Q: A tyrosine sits on a helix of the target, the hydrogenase maturation factor HypA from a marine sediment metagenome, beside an exposed strand edge. How does this antibody Fv meet that site?

Target: MHELPVTQEMFSLIMKYAEENNAKKINSVSLKIGSLSTIIPENVKFYFEILSKNTIAERAELIFEKEKSKAYCINCKEDFEIEDLDLVCKKCGKENVFIRPDIGFIIKSITID

Starting Fv: VH: QVQLVQSGAEVKKPGSSVKVSCKASGGSISYSAISWVRQAPGQGLEWMGWILLIEDTTNYAQKFQGRVIITADESSNTAYMELNSLKSEDTAVYYCAKERELRLGNVYIYPDGIMDIWGQGTMVTVSS VL: DIVLTQTPLSLPVSLGDQASISCRSSQSLLHSNGNTYLHWYLQKPGQSPKLLIYKVSNRASGVPDRFSGSGSGTDFTLKISRVEAEDLGVYFCSQSGYGYETTFGAGTKLELK

Here is the predicted structure of the unmutated complex.
């Protein structure tokens, strides 16, 4: 499943964060995903419930925010929003672009006790 | 691993502008917040603002709002700080600093303001 | 808009002494998400600042264990168990709370008697 590896990475990273902060409990994780992401939040929540059982992250709320993906035109040195994988700069017409790093997850905040 | 190398010292007249560069090597700035901090001679540290490229956002200290412009060029892995309408009080060493980033695979934690890599500083002298 | 007040502003020591530096915040640094964003930097003469302690008590990579941080709420302390010559310089506390501008204390100069 596409979501299982990224959910494992997320779980590992939040547990490391909690250790650094001597957390007693993880209450919520706020997440951002890009609009071009194929990640389904419900699948992430399902895997997270399994991974977090009997840990300080058990029953933590996962809060998802979906954000429009962006690309950067190296020629124009400008960002532009993308709705699909049409990787052509809208201003100059060149394909010398790269997608902003939003393919996976961005953990915006972790609420702890 | 990451190193930040800043542009050389500058002498400016009041009313002019300065643009300091901060080139990163050993890692990409695309996943980082780059902060700018200044230090007047014999004084403490003063945060000016940051740029966070993963969010395509900037955040300026209120004191510098309207005078400071922080930008980045990802293709050259370089951040810039421009300070306009210079006054003698702006004489200082200007530092760029990269915040600590936490990543595993495609998962990234938003930076929390911990500046673990600093540039060497750029002396800007504003005198008539 | 958080003010950090360091005491003392100057701390004369002999090599081998224990040193203690205080940082007091104008308001609690315990964020609503349960994190405390209080850090310590050392600026040695003629050098850039260097991260020493992050999030109250975590030593940065390469920082000797004679450095320790503690505190909560509004009151924080940096201790050096045995001062060495390489520890001389100016110590700054800093806060970076989510939703606030980053601020620094005025600094504490650790210097030889």
């Amino acid at each position: 499943m596409h979501e299982l590896p990224v959910t494992q990475e997320m779980f590992s990273l939040i547990m490391k964060y909690a250790e650094e902060n001597n957390a007693k409990k993880i209450n919520s994780v706020s997440l951002k995903i890009g609009s071009l992401s194929t990640i389904i939040p419900e699948n992430v929540k399902f895997y997270f419930e399994i991974l977090s059982k009997n840990t300080i992250a058990e029953r933590a709320e996962l809060i998802f925010e979906k954000e429009k993906s962006k690309a950067y035109c190296i020629n124009c040195k400008e960002d532009f929003e993308i709705e699909d994988l049409d990787l052509v700069c809208k201003k100059c017409g060149k394909e010398n672009v790269f997608i902003r790093p939003d393919i996976g997850f961005i953990i915006k905040s972790i609420t702890i006790d | 691993q990451v190193q930040l190398v800043q542009s050389g010292a500058e002498v400016k007249k009041p009313g002019s502008s300065v643009k300091v560069s901060c080139k990163a090597s050993g890692g990409s700035i695309s996943y980082s917040a780059i902060s700018w901090v200044r230090q007047a001679p014999g004084q403490g540290l003063e945060w000016m603002g940051w740029i966070l490229l993963i969010e395509d956002t900037t955040n300026y200290a209120q004191k510098f709002q309207g005078r400071v412009i922080i930008t980045a060029d990802e293709s050259s892995n370089t951040a810039y700080m421009e300070l306009n309408s210079l006054k003698s009080e702006d004489t200082a060493v200007y530092y760029c600093a990269k915040e600590r980033e936490l990543r595993l695979g495609n998962v990234y934690i938003y930076p929390d303001g911990i500046m673990d890599i600093w540039g060497q500083g750029t002396m800007v002298t504003v005198s008539s | 808009d958080i003010v950090l007040t360091q005491t003392p502003l100057s701390l004369p020591v002999s090599l081998g002494d224990q040193a203690s530096i205080s940082c007091r915040s104008s308001q609690s640094l315990l964020h609503s998400n349960g994190n405390t964003y209080l850090h310590w930097y050392l600026q040695k003469p003629g050098q850039s600042p260097k991260l020493l302690i992050y999030k109250v008590s975590n030593r940065a990579s390469g920082v000797p264990d004679r450095f320790s941080g503690s505190g909560s709420g509004t009151d924080f302390t940096l201790k050096i168990s045995r001062v060495e010559a390489e520890d001389l310089g100016v110590y700054f506390c800093s806060q970076s709370g989510y939703g606030y501008e980053t601020t620094f204390g005025a600094g504490t100069k650790l210097e030889l008697k």

A: Heavy CDR-H3 pairs backbone to backbone with the target strand at F105 and I107, and light CDR-L1 reaches that tyrosine, Y17. Numbering is sequential along each chain. All structures and outcomes here are computed predictions, untested by experiment.

Q: The first trial is light N33->D. This CDR-L1 asparagine rests against target T111 and shares a backbone hydrogen bond with I112. What happens?

A: A large predicted loss, with no reliable pose. Aspartate has nearly the same shape, so its charge is the likely problem.

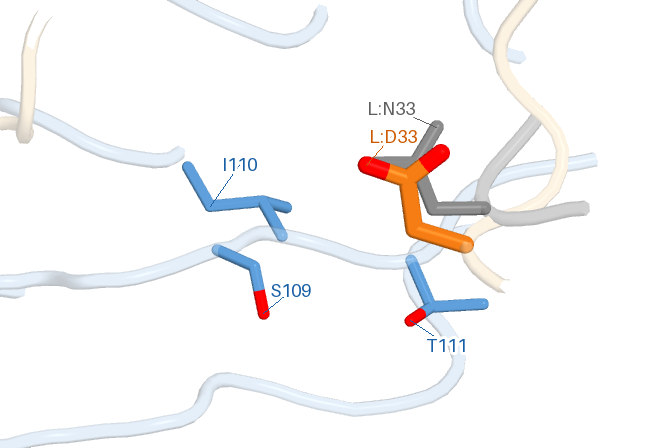
Light N33->D near target S109, I110 and T111, with the old side chain gray, the new orange and the target blue. These views use one predicted model apiece and draw its polar contacts as dashes; the text counts only contacts that most of the models share.

Q: What about heavy R103->K, where the CDR-H3 arginine only grazes target L13?

A: A predicted gain, making this the running best. Lysine also just grazes L13, so the contacts leave the gain unexplained.

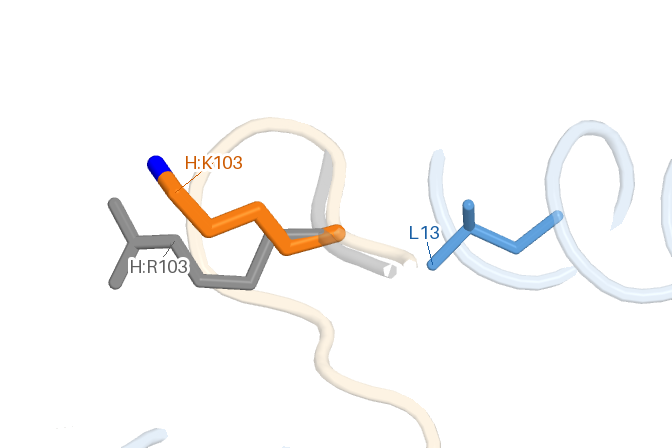
Heavy R103->K beside target L13.

Q: Heavy R100, in CDR-H3, forms a salt bridge with target E20. How does R100->I fare?

A: The predicted loss is large. Isoleucine makes no lasting contact, and light N33 slips from target T111 and I112 to S109. The charge pair probably helps position the whole Fv.

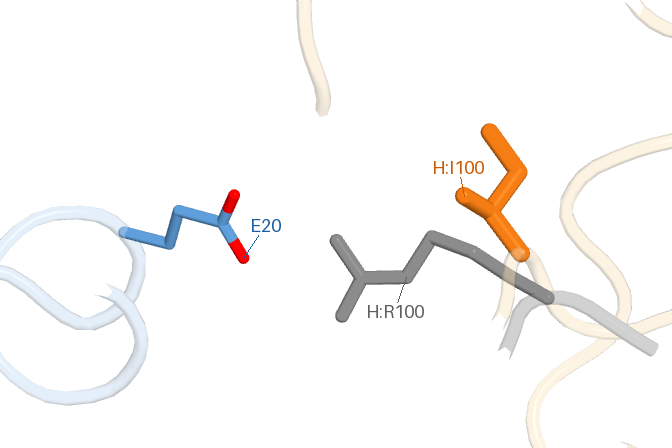
Heavy R100->I beside target E20.

Q: Light N35, in CDR-L1, hydrogen-bonds to target Y17 and the I110 backbone, and lies against Y17 and I112. And N35->Q?

A: It brings a predicted gain and is kept. Glutamine preserves those contacts, while heavy L102 now meets target Y17, heavy D112 hydrogen-bonds to Y17, and light K55 bonds to target N21. The longer amide may let neighboring loops settle against the helix.

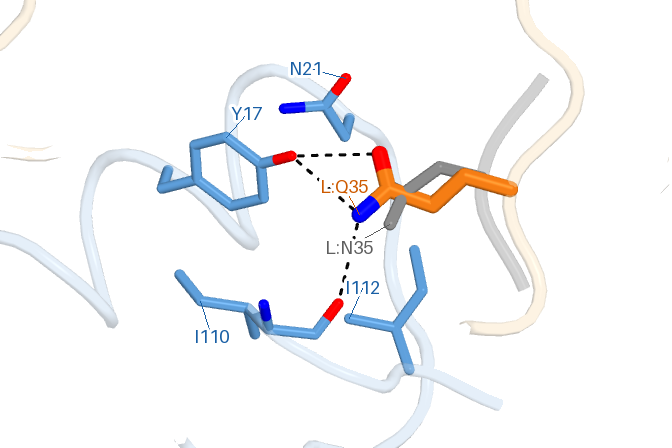
Light N35->Q among target Y17, N21, I110 and I112.

Q: Next is heavy L102->Y + I114->P, both in CDR-H3. The leucine touches target Y17; the isoleucine has no stable target contact.

A: Together they give a predicted gain, and both carry forward. Heavy Y102 spans target K16, Y17 and E20 and hydrogen-bonds to E20, while heavy P114 stays off the target. The ring may cover the helix better and proline may stiffen the loop, but their effects cannot be separated.

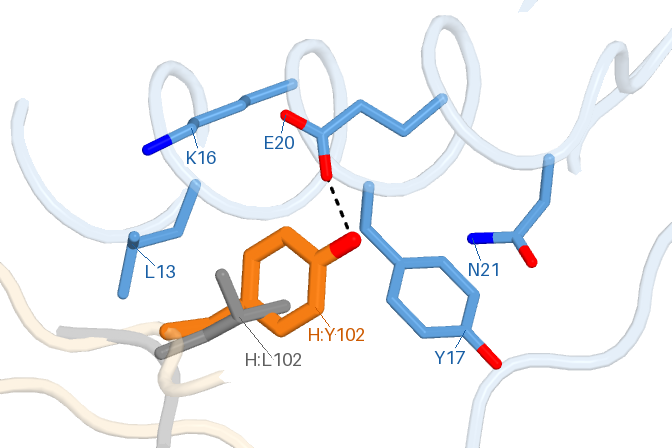
Heavy L102->Y near target L13, K16, Y17, E20 and N21.

Q: Light G97, in CDR-L3, has no lasting contact with the target. Does G97->S matter?

A: The prediction is essentially unchanged, so glycine stays. Serine makes no steady contact either, which probably explains the indifference.

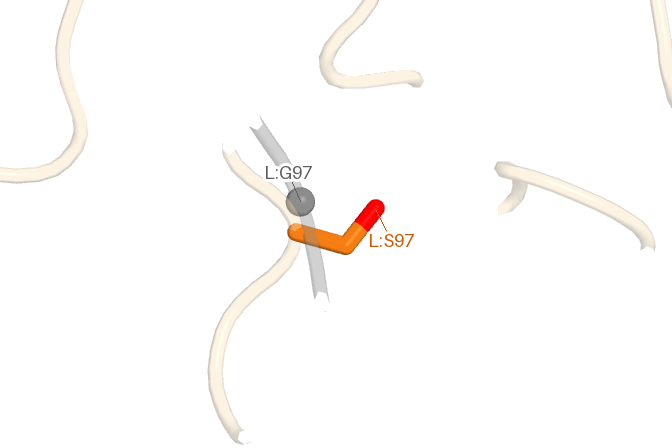
Light G97->S, with no target residue close enough to draw.

Q: And Y98->Q next door, where the light tyrosine also lacks a steady contact?

A: Neither gain nor loss is predicted, and the running best stands. Glutamine merely brushes target K108, apparently too little to count.

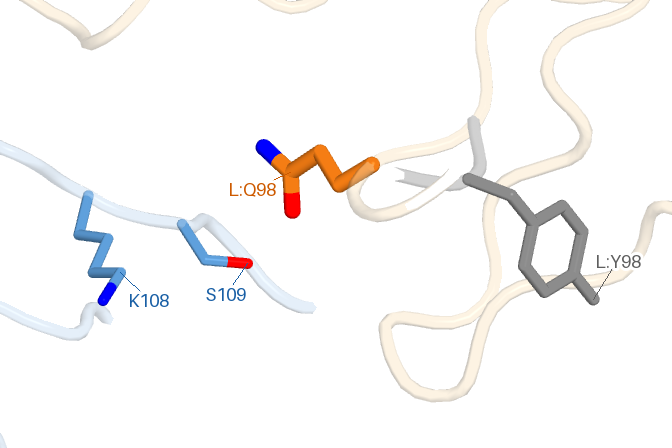
Light Y98->Q near target K108 and S109, with the old binder laid onto the new pose.

Q: What of heavy V107->I + D112->I, in CDR-H3? The valine nestles among target E9, M10, L13, F105 and I107; the aspartate touches and hydrogen-bonds to Y17.

A: A large loss is predicted. Heavy I107 adds target V6 to its contacts, but heavy I112 leaves Y17, and the salt bridge from heavy R100 to target E20 disappears. Crowding in the pocket, the missing hydrogen bond, or both could be responsible.

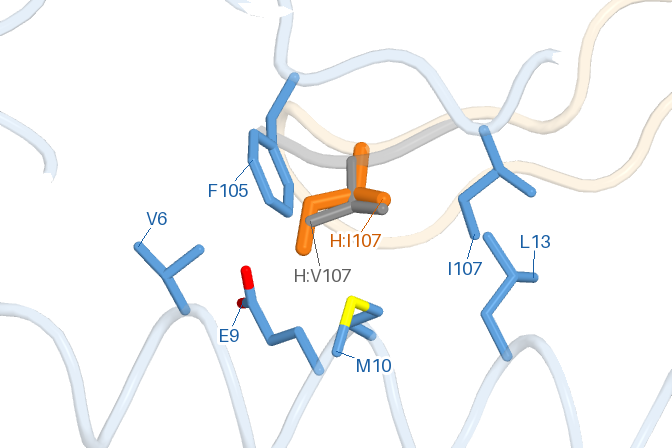
Heavy V107->I among target V6, E9, M10, L13, F105 and I107.

Q: In the running best, heavy E55 of CDR-H2 only skims target K32, I103 and I106. What does E55->K do?

A: It causes a large predicted loss, and no dependable pose emerges. The glutamate forms a salt bridge with target K32 in the starting design, so its negative charge may still matter nearby.

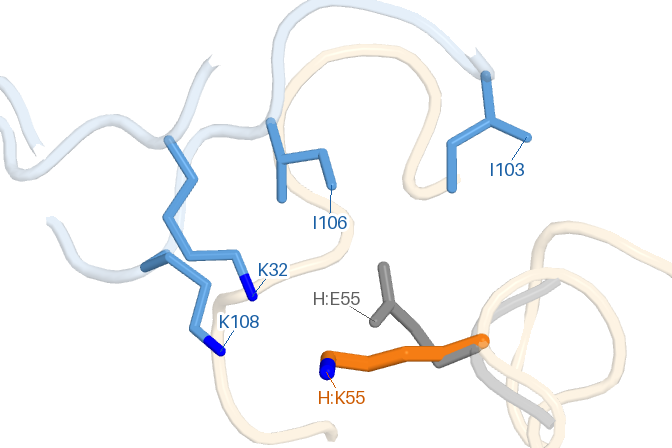
Heavy E55->K near target K32, I103, I106 and K108, with the variant laid onto the earlier pose.

Q: Heavy Y110, in CDR-H3, pairs its backbone with target I107 and leans on K108. How about Y110->N?

A: That is a predicted loss. Both contacts survive, so they do not explain it, though a broad ring may cover the lysine's long side chain better than a small amide.

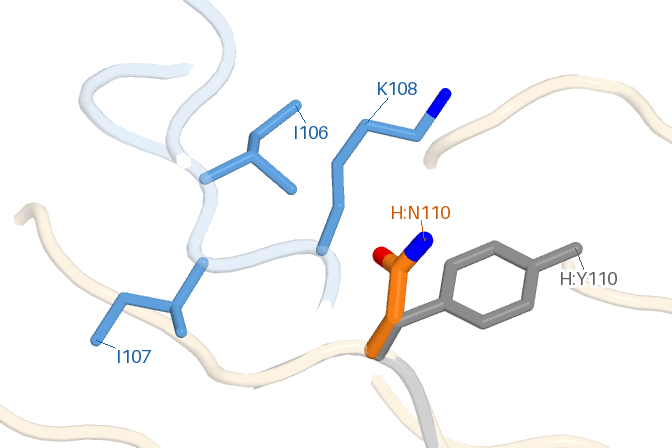
Heavy Y110->N beside target I106, I107 and K108.

Q: Back to light N33, with its contact to target T111 and backbone bond to I112. What does N33->L give?

A: A predicted loss. Leucine rests on target S109 instead, and both earlier contacts go. Taken with the aspartate result, this suggests that a polar but uncharged side chain best holds the loop here.

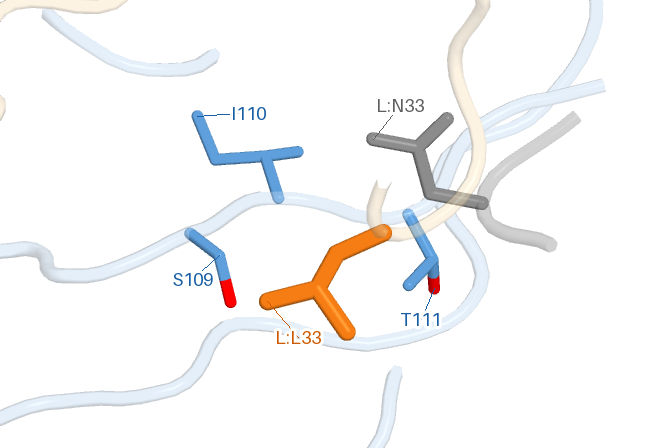
Light N33->L near target S109, I110 and T111.

Q: Light Y54, in the framework, touches target E20 and hydrogen-bonds to its backbone. And Y54->F?

A: The prediction comes out about level, and tyrosine remains. Phenylalanine loses the bond but lies against target E20 and N21, so the hydroxyl seems dispensable.

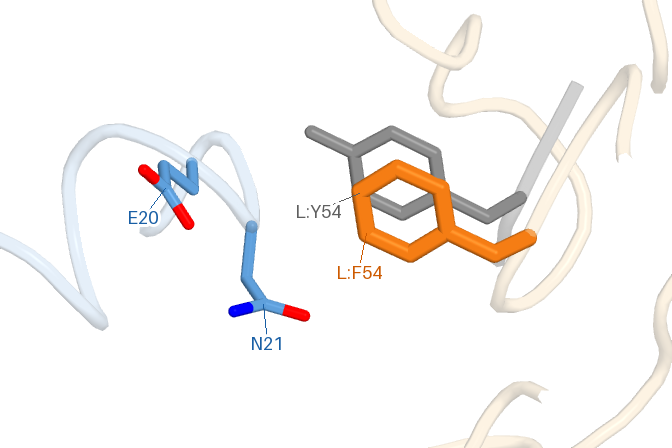
Light Y54->F beside target E20 and N21.

Q: What if heavy E55, skimming target K32, I103 and I106, takes the change E55->A?

A: The model predicts a large loss. Alanine holds no contact, heavy I54 loses target I103, and heavy Y108 loses target I106. Since a neutral replacement also suffers, repulsion alone is unlikely to explain the lysine result.

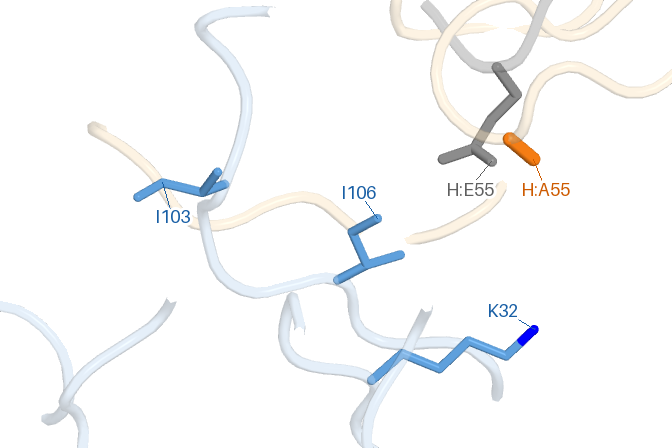
Heavy E55->A near target K32, I103 and I106.

Q: And heavy E55->I, at that same lightly touching position?

A: Again a large predicted loss, this time without a trustworthy pose. Positive, small and hydrophobic replacements all fare badly, which points to the carboxylate itself, although its faint contacts do not show how it helps.

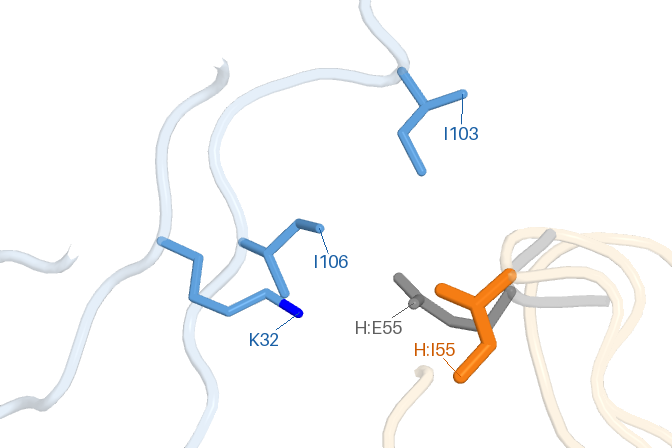
Heavy E55->I near target K32, I103 and I106, with the variant laid onto the earlier pose.

Q: Heavy V107 sits among target E9, M10, L13, F105 and I107. What happens with V107->T alone?

A: The result is a large predicted loss, with no settled pose. Threonine matches valine's shape but swaps a methyl for a hydroxyl, which is probably costly to bury in this mostly hydrophobic pocket.

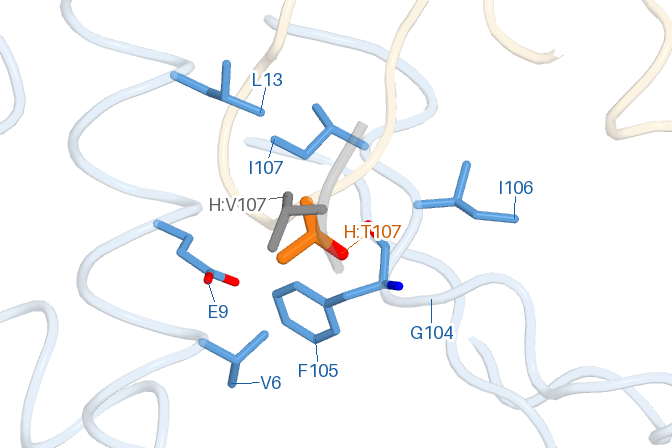
Heavy V107->T near target V6, E9, L13, F105 and I107, with the variant laid onto the earlier pose.

Q: Light Q35 lies against target Y17 and I112 and hydrogen-bonds to Y17 and the I110 backbone. What about reverting it, Q35->N?

A: The predicted loss is large. Asparagine keeps only the bond to target I110, and light N33 again slides from target T111 and I112 to S109. With the heavy loop now altered, glutamine's extra reach seems necessary to bridge helix and strand.

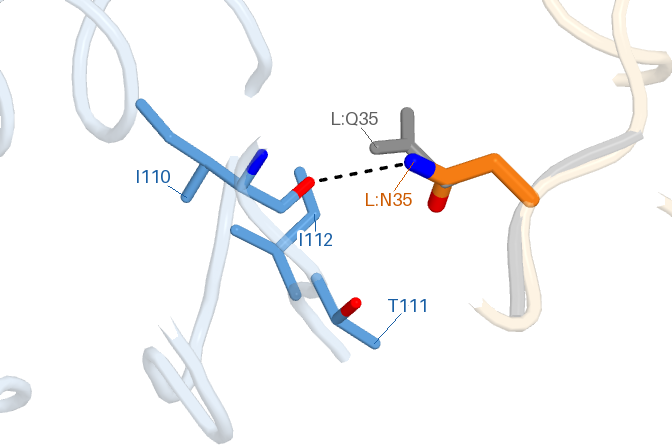
Light Q35->N near target I110, T111 and I112, with the old binder laid onto the new pose.

Q: Which design is best overall?

A: The one carrying heavy R103->K + L102->Y + I114->P and light N35->Q. It is a large predicted gain over the start, and its interface is modelled with confidence.

Final Fv: VH: QVQLVQSGAEVKKPGSSVKVSCKASGGSISYSAISWVRQAPGQGLEWMGWILLIEDTTNYAQKFQGRVIITADESSNTAYMELNSLKSEDTAVYYCAKEREYKLGNVYIYPDGPMDIWGQGTMVTVSS VL: DIVLTQTPLSLPVSLGDQASISCRSSQSLLHSNGQTYLHWYLQKPGQSPKLLIYKVSNRASGVPDRFSGSGSGTDFTLKISRVEAEDLGVYFCSQSGYGYETTFGAGTKLELK

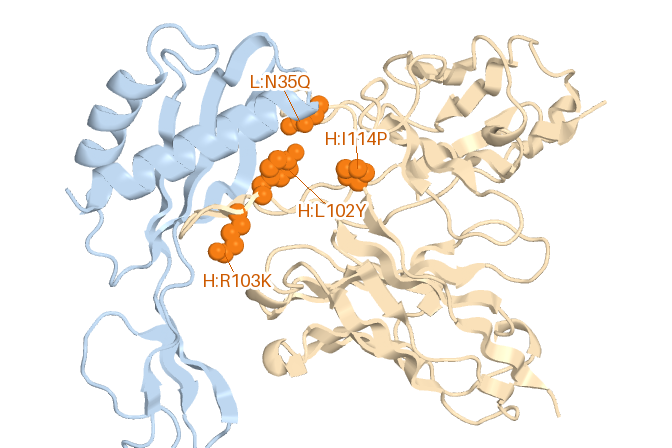
The final complex, with the target pale blue, the binder pale orange and side chains that differ from the start as orange spheres.

Q: So what does this target want from a binder?

A: The predictions favor a loop that pairs with the target strand at F105 and I107, placing a small hydrophobic side chain, heavy V107, between strand and helix, and an aromatic one, heavy Y110, against target K108. Around target Y17 they favor hydrogen-bonding partners, above all the long amide of light Q35; heavy D112 and Y102 also meet it, though neither is tested alone. They favor complementary charges too, with heavy R100 opposite target E20 and heavy E55 near target K32, and a neutral amide at light 33.

They disfavor replacing those charges, putting a hydroxyl in the valine pocket, shortening light Q35, or placing an acidic or hydrophobic side chain at light 33. Light 97, light 98 and the hydroxyl of light Y54 appear tolerant of the changes tried.